Designing a nanobody against a Clostridium botulinum tail component protein

The target is the Siphovirus-type tail component C-terminal domain-containing protein of Clostridium botulinum, possibly a single domain of it.

Target sequence: MGHREPSLIVNVLNNGQVKTGMIIEFFARGTLSNPSLFNVNTREFIKINKGMAAGEKFIRNTNVGKKKILQNLNCIGTDILNYLDIVGGGDTFLQLDVGDNLFRYNADSNLDNLEINIYFSPQYLGV

Starting nanobody, numbered sequentially: DVQLVESGGGLVQPGGSLRLSCAASESFIIIRSMAWYRQGPGEQRELVAVIYTTGRTTYADSVKGRFTISRDNAKNMVYLLMSNLRPEDTAVYYCNRYNGGPWGQGTQVTVSS

Computed backbone of the complex, before any changes:
């Protein structure tokens, strides 16, 4: 019986003048599995096919020039890049277009335990 | 660290209503279980209401049926609608992640005739 949550979509508004990266933090307040963030506008996504224990954090920085940091960041100091789902258009460099960016968030189990923080710095051309 | 700003408090008569708001920066989006807490004069901070990531809600017994927590993910806002207010609801109200974080300044609610 497949009940869909009414809406698991959040809007991230890039008020800047150019496309920019972001920092995505997945945090587990209790056990959960396979957290994801899907940009419904571009169909780019990040999904990590790994269970999370309470207190764990997975961090993905998608800013240009931060590629080497992505392999060294997690809440327990373990590189989990090999758990990224790249099938069907998965992408390690989710970006924010100027304007509205609609993201679907999910977990394969225990979604109530998932917390996601997204932050970015809007970029402006000139003064 | 997320900076959350509470607003909407004020002076209200018993039986009155207020809606509190909790906002984060536009460049910091929070998808998490959020809660309202309150702290009366000389009292410990207590949990008032929780809204979970799925939209499920829970309430302290003292406010059930009178308070409603809600969320607008499009605006990254959390609200607490308080109805049928009583003098014992007088407190500074804080929003925060459920079981989390540093506290903001809060918003004062005073229920007095």
């Amino acid at each position: 019986m497949g009940h869909r949550e009414p809406s698991l979509i959040v809007n991230v508004l890039n008020n800047g003048q150019v496309k920019t990266g972001m920092i995505i933090e997945f945090f587990a307040r209790g056990t959960l599995s396979n957290p994801s963030l899907f940009n419904v506008n571009t169909r780019e996504f990040i999904k990590i096919n790994k269970g999370m224990a309470a207190g764990e954090k997975f961090i993905r920085n998608t800013n240009v020039g931060k590629k080497k940091i992505l392999q060294n960041l997690n809440c327990i100091g373990t590189d989990i890049l090999n758990y990224l789902d790249i099938v069907g258009g998965g992408d390690t460099f989710l970006q924010l277009d100027v304007g509205d960016n609609l993201f679907r968030y999910n977990a394969d189990s225990n979604l109530d335990n998932l917390e996601i923080n997204i932050y970015f710095s809007p970029q402006y051309l000139g003064v | 660290d997320v900076q959350l700003v509470e607003s909407g408090g004020g002076l209200v008569q018993p039986g009155g209503s207020l809606r509190l708001s909790c906002a984060a920066s536009e460049s910091f989006i929070i998808i998490r279980s959020m809660a309202w807490y309150r702290q009366g004069p000389g009292e410990q901070r207590e949990l008032v209401a929780v809204i979970y990531t799925t939209g499920r809600t829970t309430y302290a017994d003292s406010v059930k049926g009178r308070f409603t927590i809600s969320r607008d993910n499009a605006k990254n806002m959390v609200y607490l609608l308080m109805s049928n207010l009583r003098p014992e609801d007088t407190a500074v109200y804080y929003c925060n992640r459920y079981n989390g974080g540093p506290w903001g300044q809060g918003t004062q609610v005073t229920v007095s005739s």

Every complex described here is computed, so the structures and binding outcomes are predictions, not measurements.

Given Y52F/Y98I, in the binder's CDR2 and CDR3, we would expect weaker binding than from the starting design, our first incumbent. One mutation removes a hydroxyl and the other an aromatic ring. Neither design docks convincingly, so contacts cannot explain the difference.

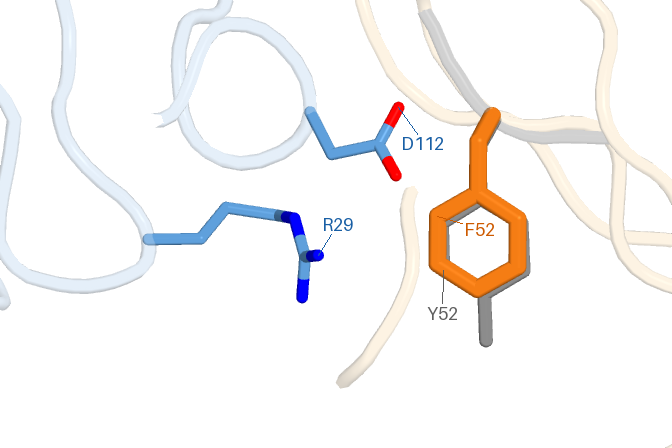
Y52F near target R29 and D112, with the old side chain gray, the new one orange and target residues blue. Here and below, any dashes link polar atoms that lie close in one sampled model; only those that persist from model to model count as bonds in the text.

The predicted outcome for I29V/T54L, compared with the incumbent, is a loss. The pair shortens a hydrophobic side chain in CDR1 and replaces a polar one in CDR2 with leucine. Again, there is no reliable complex to interpret.

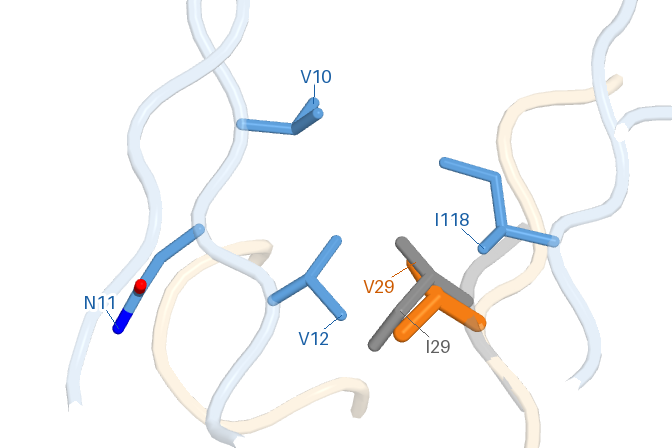
I29V near target V10, N11, V12 and I118.

Carrying S27D, the binder is predicted to bind much like the incumbent. The added negative charge in CDR1 leaves its placement uncertain.

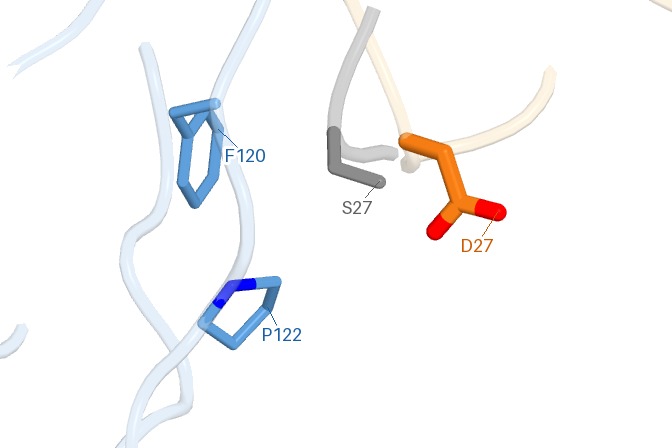
S27D near target F120 and P122.

Consider F28L, which leaves predicted binding about where it was. An aliphatic side chain replaces a CDR1 ring, still without a settled binding mode, so the starting design remains the incumbent.

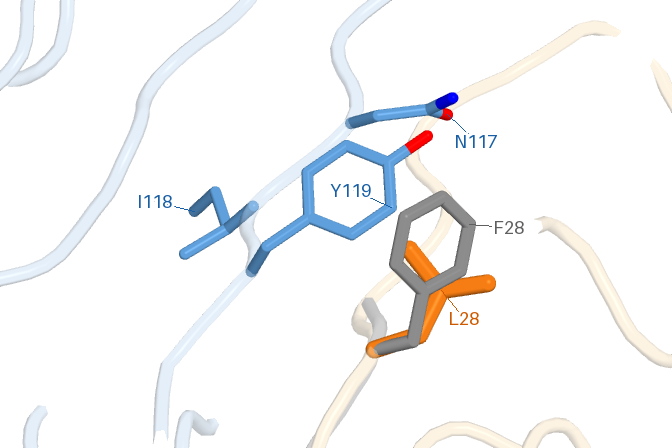
F28L near target N117, I118 and Y119.

With F28M/R32Y, the modelled interaction benefits, and a credible complex appears. Binder M28 rests against target Y119, while binder Y32 lies over target E115 and N117 and hydrogen bonds to N117. Tyrosine plausibly suits this strand by offering both a flat face and a polar tip, though the two mutations are not tested separately. This variant becomes the incumbent.

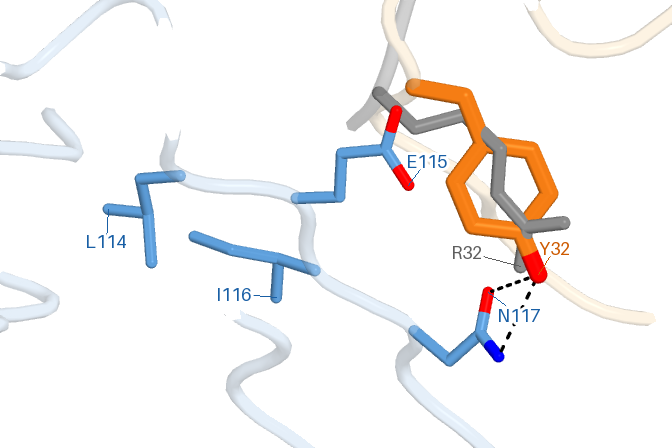
R32Y near target L114, E115, I116 and N117.

Given I29W, expected binding is diminished. In the incumbent, binder I29 touches target V12 and forms a backbone-to-backbone hydrogen bond with target I118. The variant has no dependable placement, perhaps because the indole is too large to let the two backbones meet.

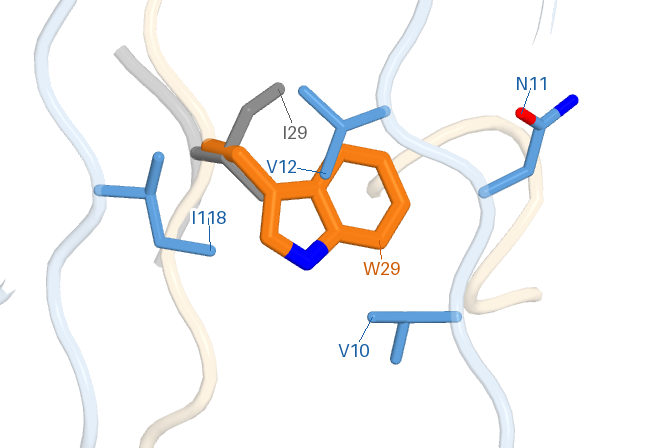
I29W near target V10, N11, V12 and I118.

For S33G, the computed outcome is a large loss. Binder S33 in CDR1 sits against target R29, and its backbone hydrogen bonds to target E115; with glycine, the complex becomes uncertain. Removing the side chain takes away contact surface and probably loosens the backbone that makes this bond.

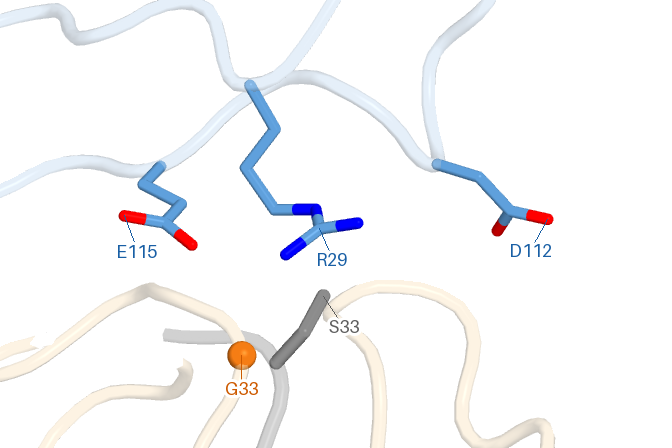
S33G near target R29, D112 and E115.

Carrying T54V, the binder is predicted to bind worse than the incumbent. Binder T54 contacts L111 and D112 in a target helix and hydrogen bonds to D112. Valine has nearly the same shape but no hydroxyl, and the variant docks unreliably. This suggests that a nonpolar side chain is a poor neighbor for the aspartate.

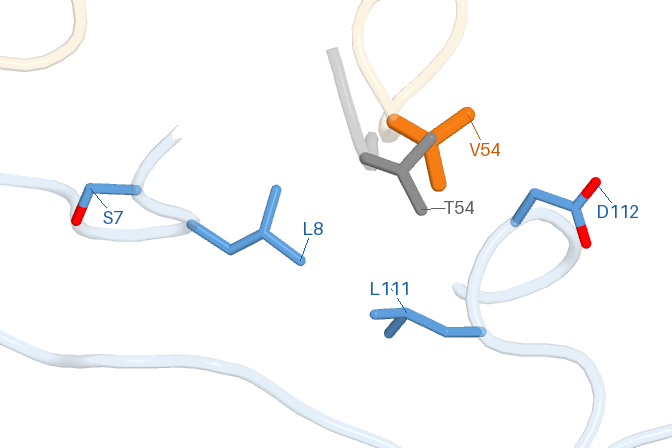
T54V near target S7, L8, L111 and D112.

Now take T54Y, which sharply worsens predicted binding and again leaves no clear complex. Tyrosine has a hydroxyl, but at the far end of a large ring. It probably cannot reproduce threonine's short bond to target D112 and may crowd the helix.

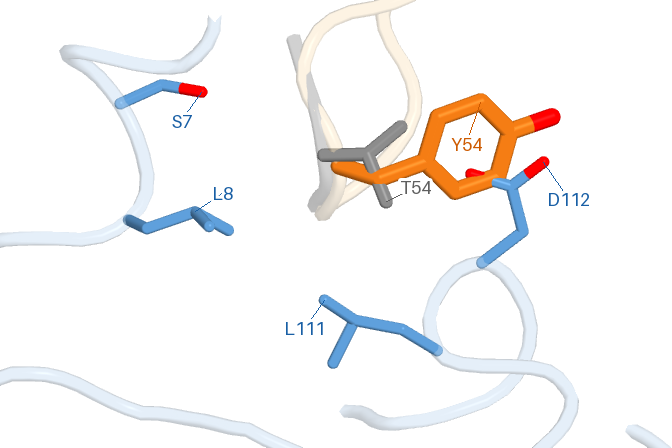
T54Y overlaid on the earlier design's pose, near target S7, L8, L111 and D112.

With Y98N, the modelled interaction suffers badly. Binder Y98 leans on target R29 and hydrogen bonds to it through the backbone, whereas the variant cannot be placed with confidence. Asparagine could make the same backbone bond, so the likely loss is the ring, a good surface for an arginine to lie against.

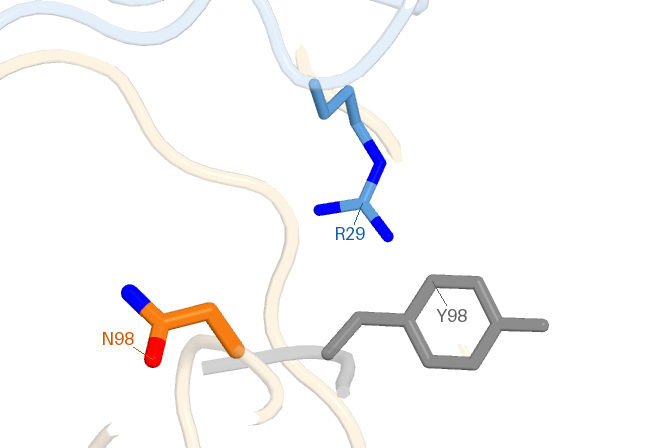
Y98N overlaid on the earlier design's pose, near target R29.

Given I31R, we would expect greatly diminished binding. Binder I31 in CDR1 nestles among target V10, Y105 and I116 and pairs its backbone with that of I116. Arginine would put a long, charged side chain into this hydrophobic patch, which may be why the defined binding mode disappears.

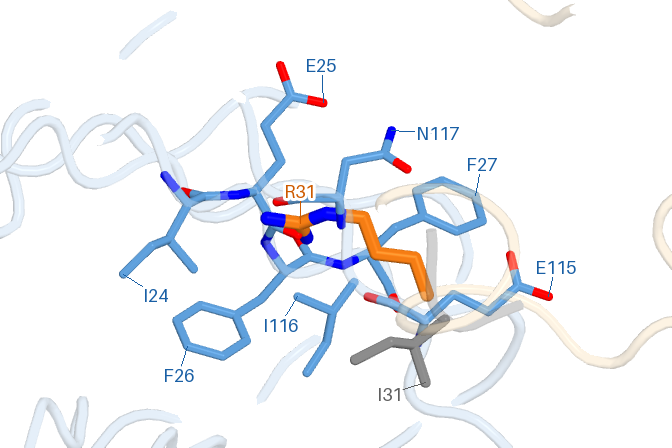
I31R overlaid on the earlier design's pose, near target F27, E115, I116 and N117.

The predicted outcome for T53I in CDR2 is a wash. Binder T53 hydrogen bonds to the backbone of target L111 and L114 and touches E115. Isoleucine gives these up for packing against target Y105, L111, D112 and L114, while keeping the bond from its own backbone to Y105. Elsewhere, binder N73 gains contact with target I9, and binder S33 loses its contacts with target R29 and E115. The changes appear to cancel, and the incumbent keeps threonine.

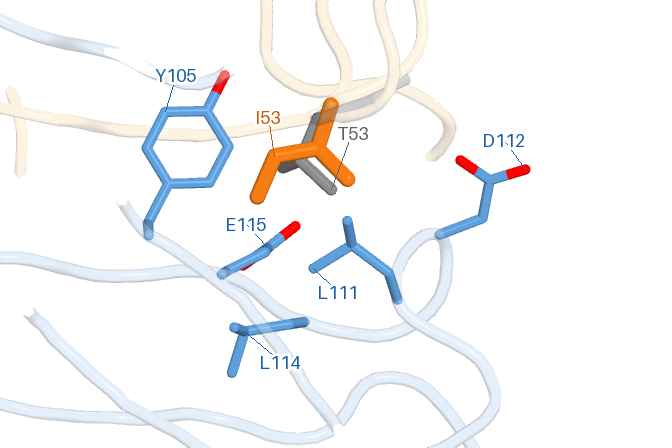
T53I near target Y105, L111, D112, L114 and E115.

Carrying I30L/R56Y, the binder is predicted to bind far worse, with no trustworthy placement. In the incumbent, binder I30 in CDR1 only grazes target I116 and N117, while binder R56 in CDR2 forms a salt bridge with target D112. Losing that charge pair is the natural suspect, but neither mutation is tested alone.

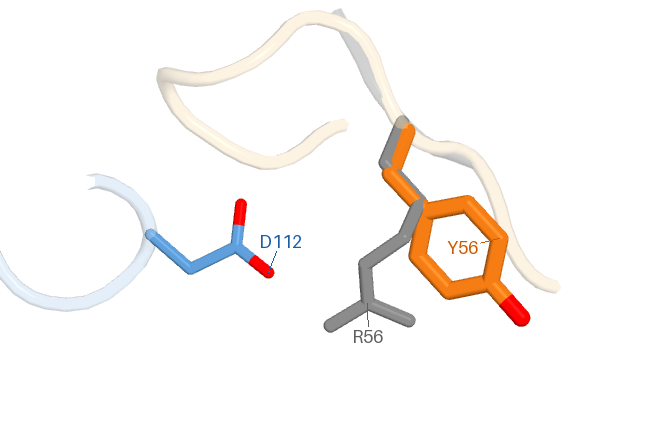
R56Y overlaid on the earlier design's pose, near target D112.

Consider Y98W/N99Y, which lowers predicted binding and leaves the docking unresolved. Both CDR3 positions face target R29 in the incumbent, Y98 closely and N99 only marginally. Two larger side chains may be too much here, although either mutation could be responsible.

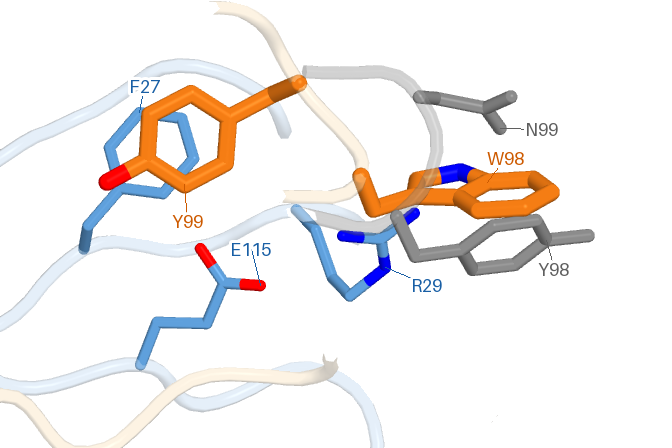
Y98W/N99Y overlaid on the earlier design's pose, near target F27, R29 and E115.

With S33T, the modelled interaction benefits greatly. Threonine keeps serine's contact with target R29 and its backbone bond to target E115, and binder M28 now also reaches target N117. So small a change in contacts does not explain so large a gain. One reading, which also fits S33G, is that a branched side chain steadies CDR1 where glycine loosens it. This variant is the new incumbent.

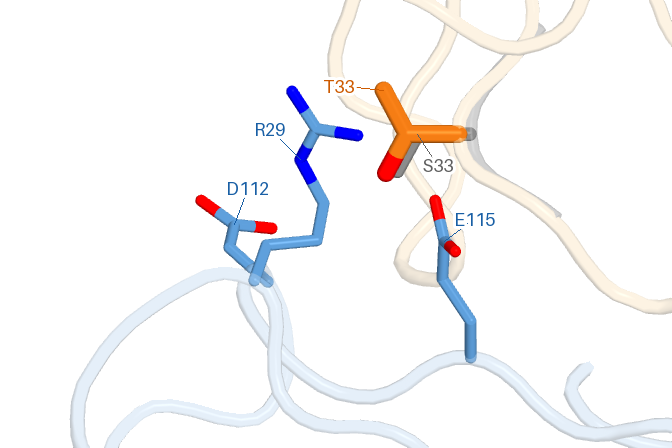
S33T near target R29, D112 and E115.

Given M28F/T54G, expected binding is improved. The restored binder F28 still meets target Y119 but lacks methionine's contact with N117. Binder G54 gives up threonine's packing on target L111 and D112 and bonds to D112 through its backbone, while binder T53 gains contact with target L114. Glycine may let CDR2 approach the aspartate where valine and tyrosine get in the way, though the credit cannot be divided between the mutations. Both carry forward in the new incumbent.

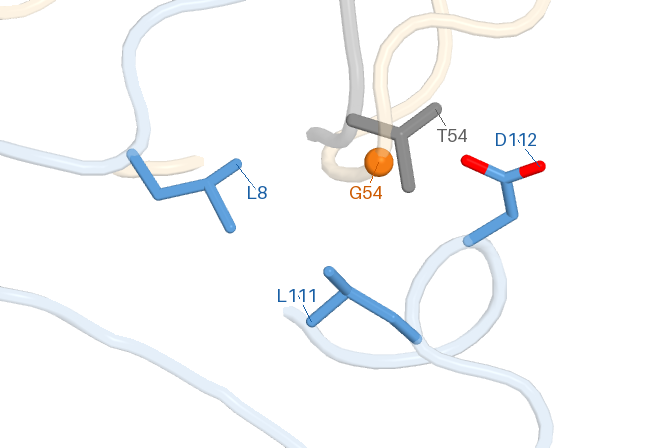
T54G near target L8, L111 and D112.

For I31Y/R97Y, the computed outcome is a large loss, and the complex is no longer well defined. Tyrosine may be too bulky for the patch that binder I31 fills among target V10, Y105 and I116. In CDR3, replacing binder R97 removes an unfavorable approach to the like-charged target R29, but also a salt bridge with target E115. Either mutation could account for the result.

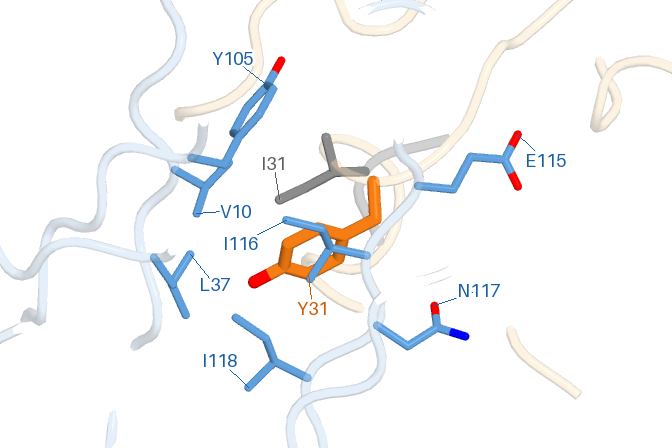
I31Y overlaid on the earlier design's pose, near target V10, Y105, I116 and I118.

The best design overall is therefore the M28F/T54G variant, which differs from the start by R32Y/S33T/T54G. It is predicted to bind far better than the starting nanobody, although its modelled interface is only moderately certain.

Final sequence: DVQLVESGGGLVQPGGSLRLSCAASESFIIIYTMAWYRQGPGEQRELVAVIYTGGRTTYADSVKGRFTISRDNAKNMVYLLMSNLRPEDTAVYYCNRYNGGPWGQGTQVTVSS

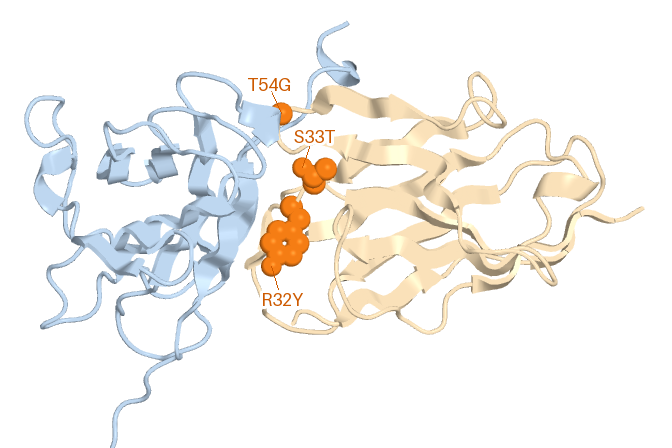
The final complex, with the target pale blue, the binder pale orange and side chains that differ from the start as orange spheres.

The predictions favor a binder whose CDR1 runs along the target strand from E115 to Y119. Isoleucines at binder positions 29 and 31 pair their backbones with target I118 and I116 and cover the hydrophobic surface around V10, V12 and Y105. Beside them, the favored design has phenylalanine at 28 against target Y119, tyrosine at 32 bonding to target N117, and threonine at 33 by target R29 and E115.

At target D112, the predictions favor a compact, polar CDR2, with backbone bonds from binder G54 and G55 and a salt bridge from R56. Binder position 53 accepts threonine or isoleucine. In CDR3, they favor keeping Y98 against target R29 and R97 paired with target E115. Framework residues N73 and A74, never varied, add hydrogen bonds to target S7, Y105 and I9.

The predictions argue against bulk at binder position 29, charge at 31, glycine at 33, nonpolar or large side chains at 54, and a small polar replacement for the ring at 98. Tyrosine at 31 and loss of either salt-bridging arginine also look risky, though that evidence comes only from paired mutations.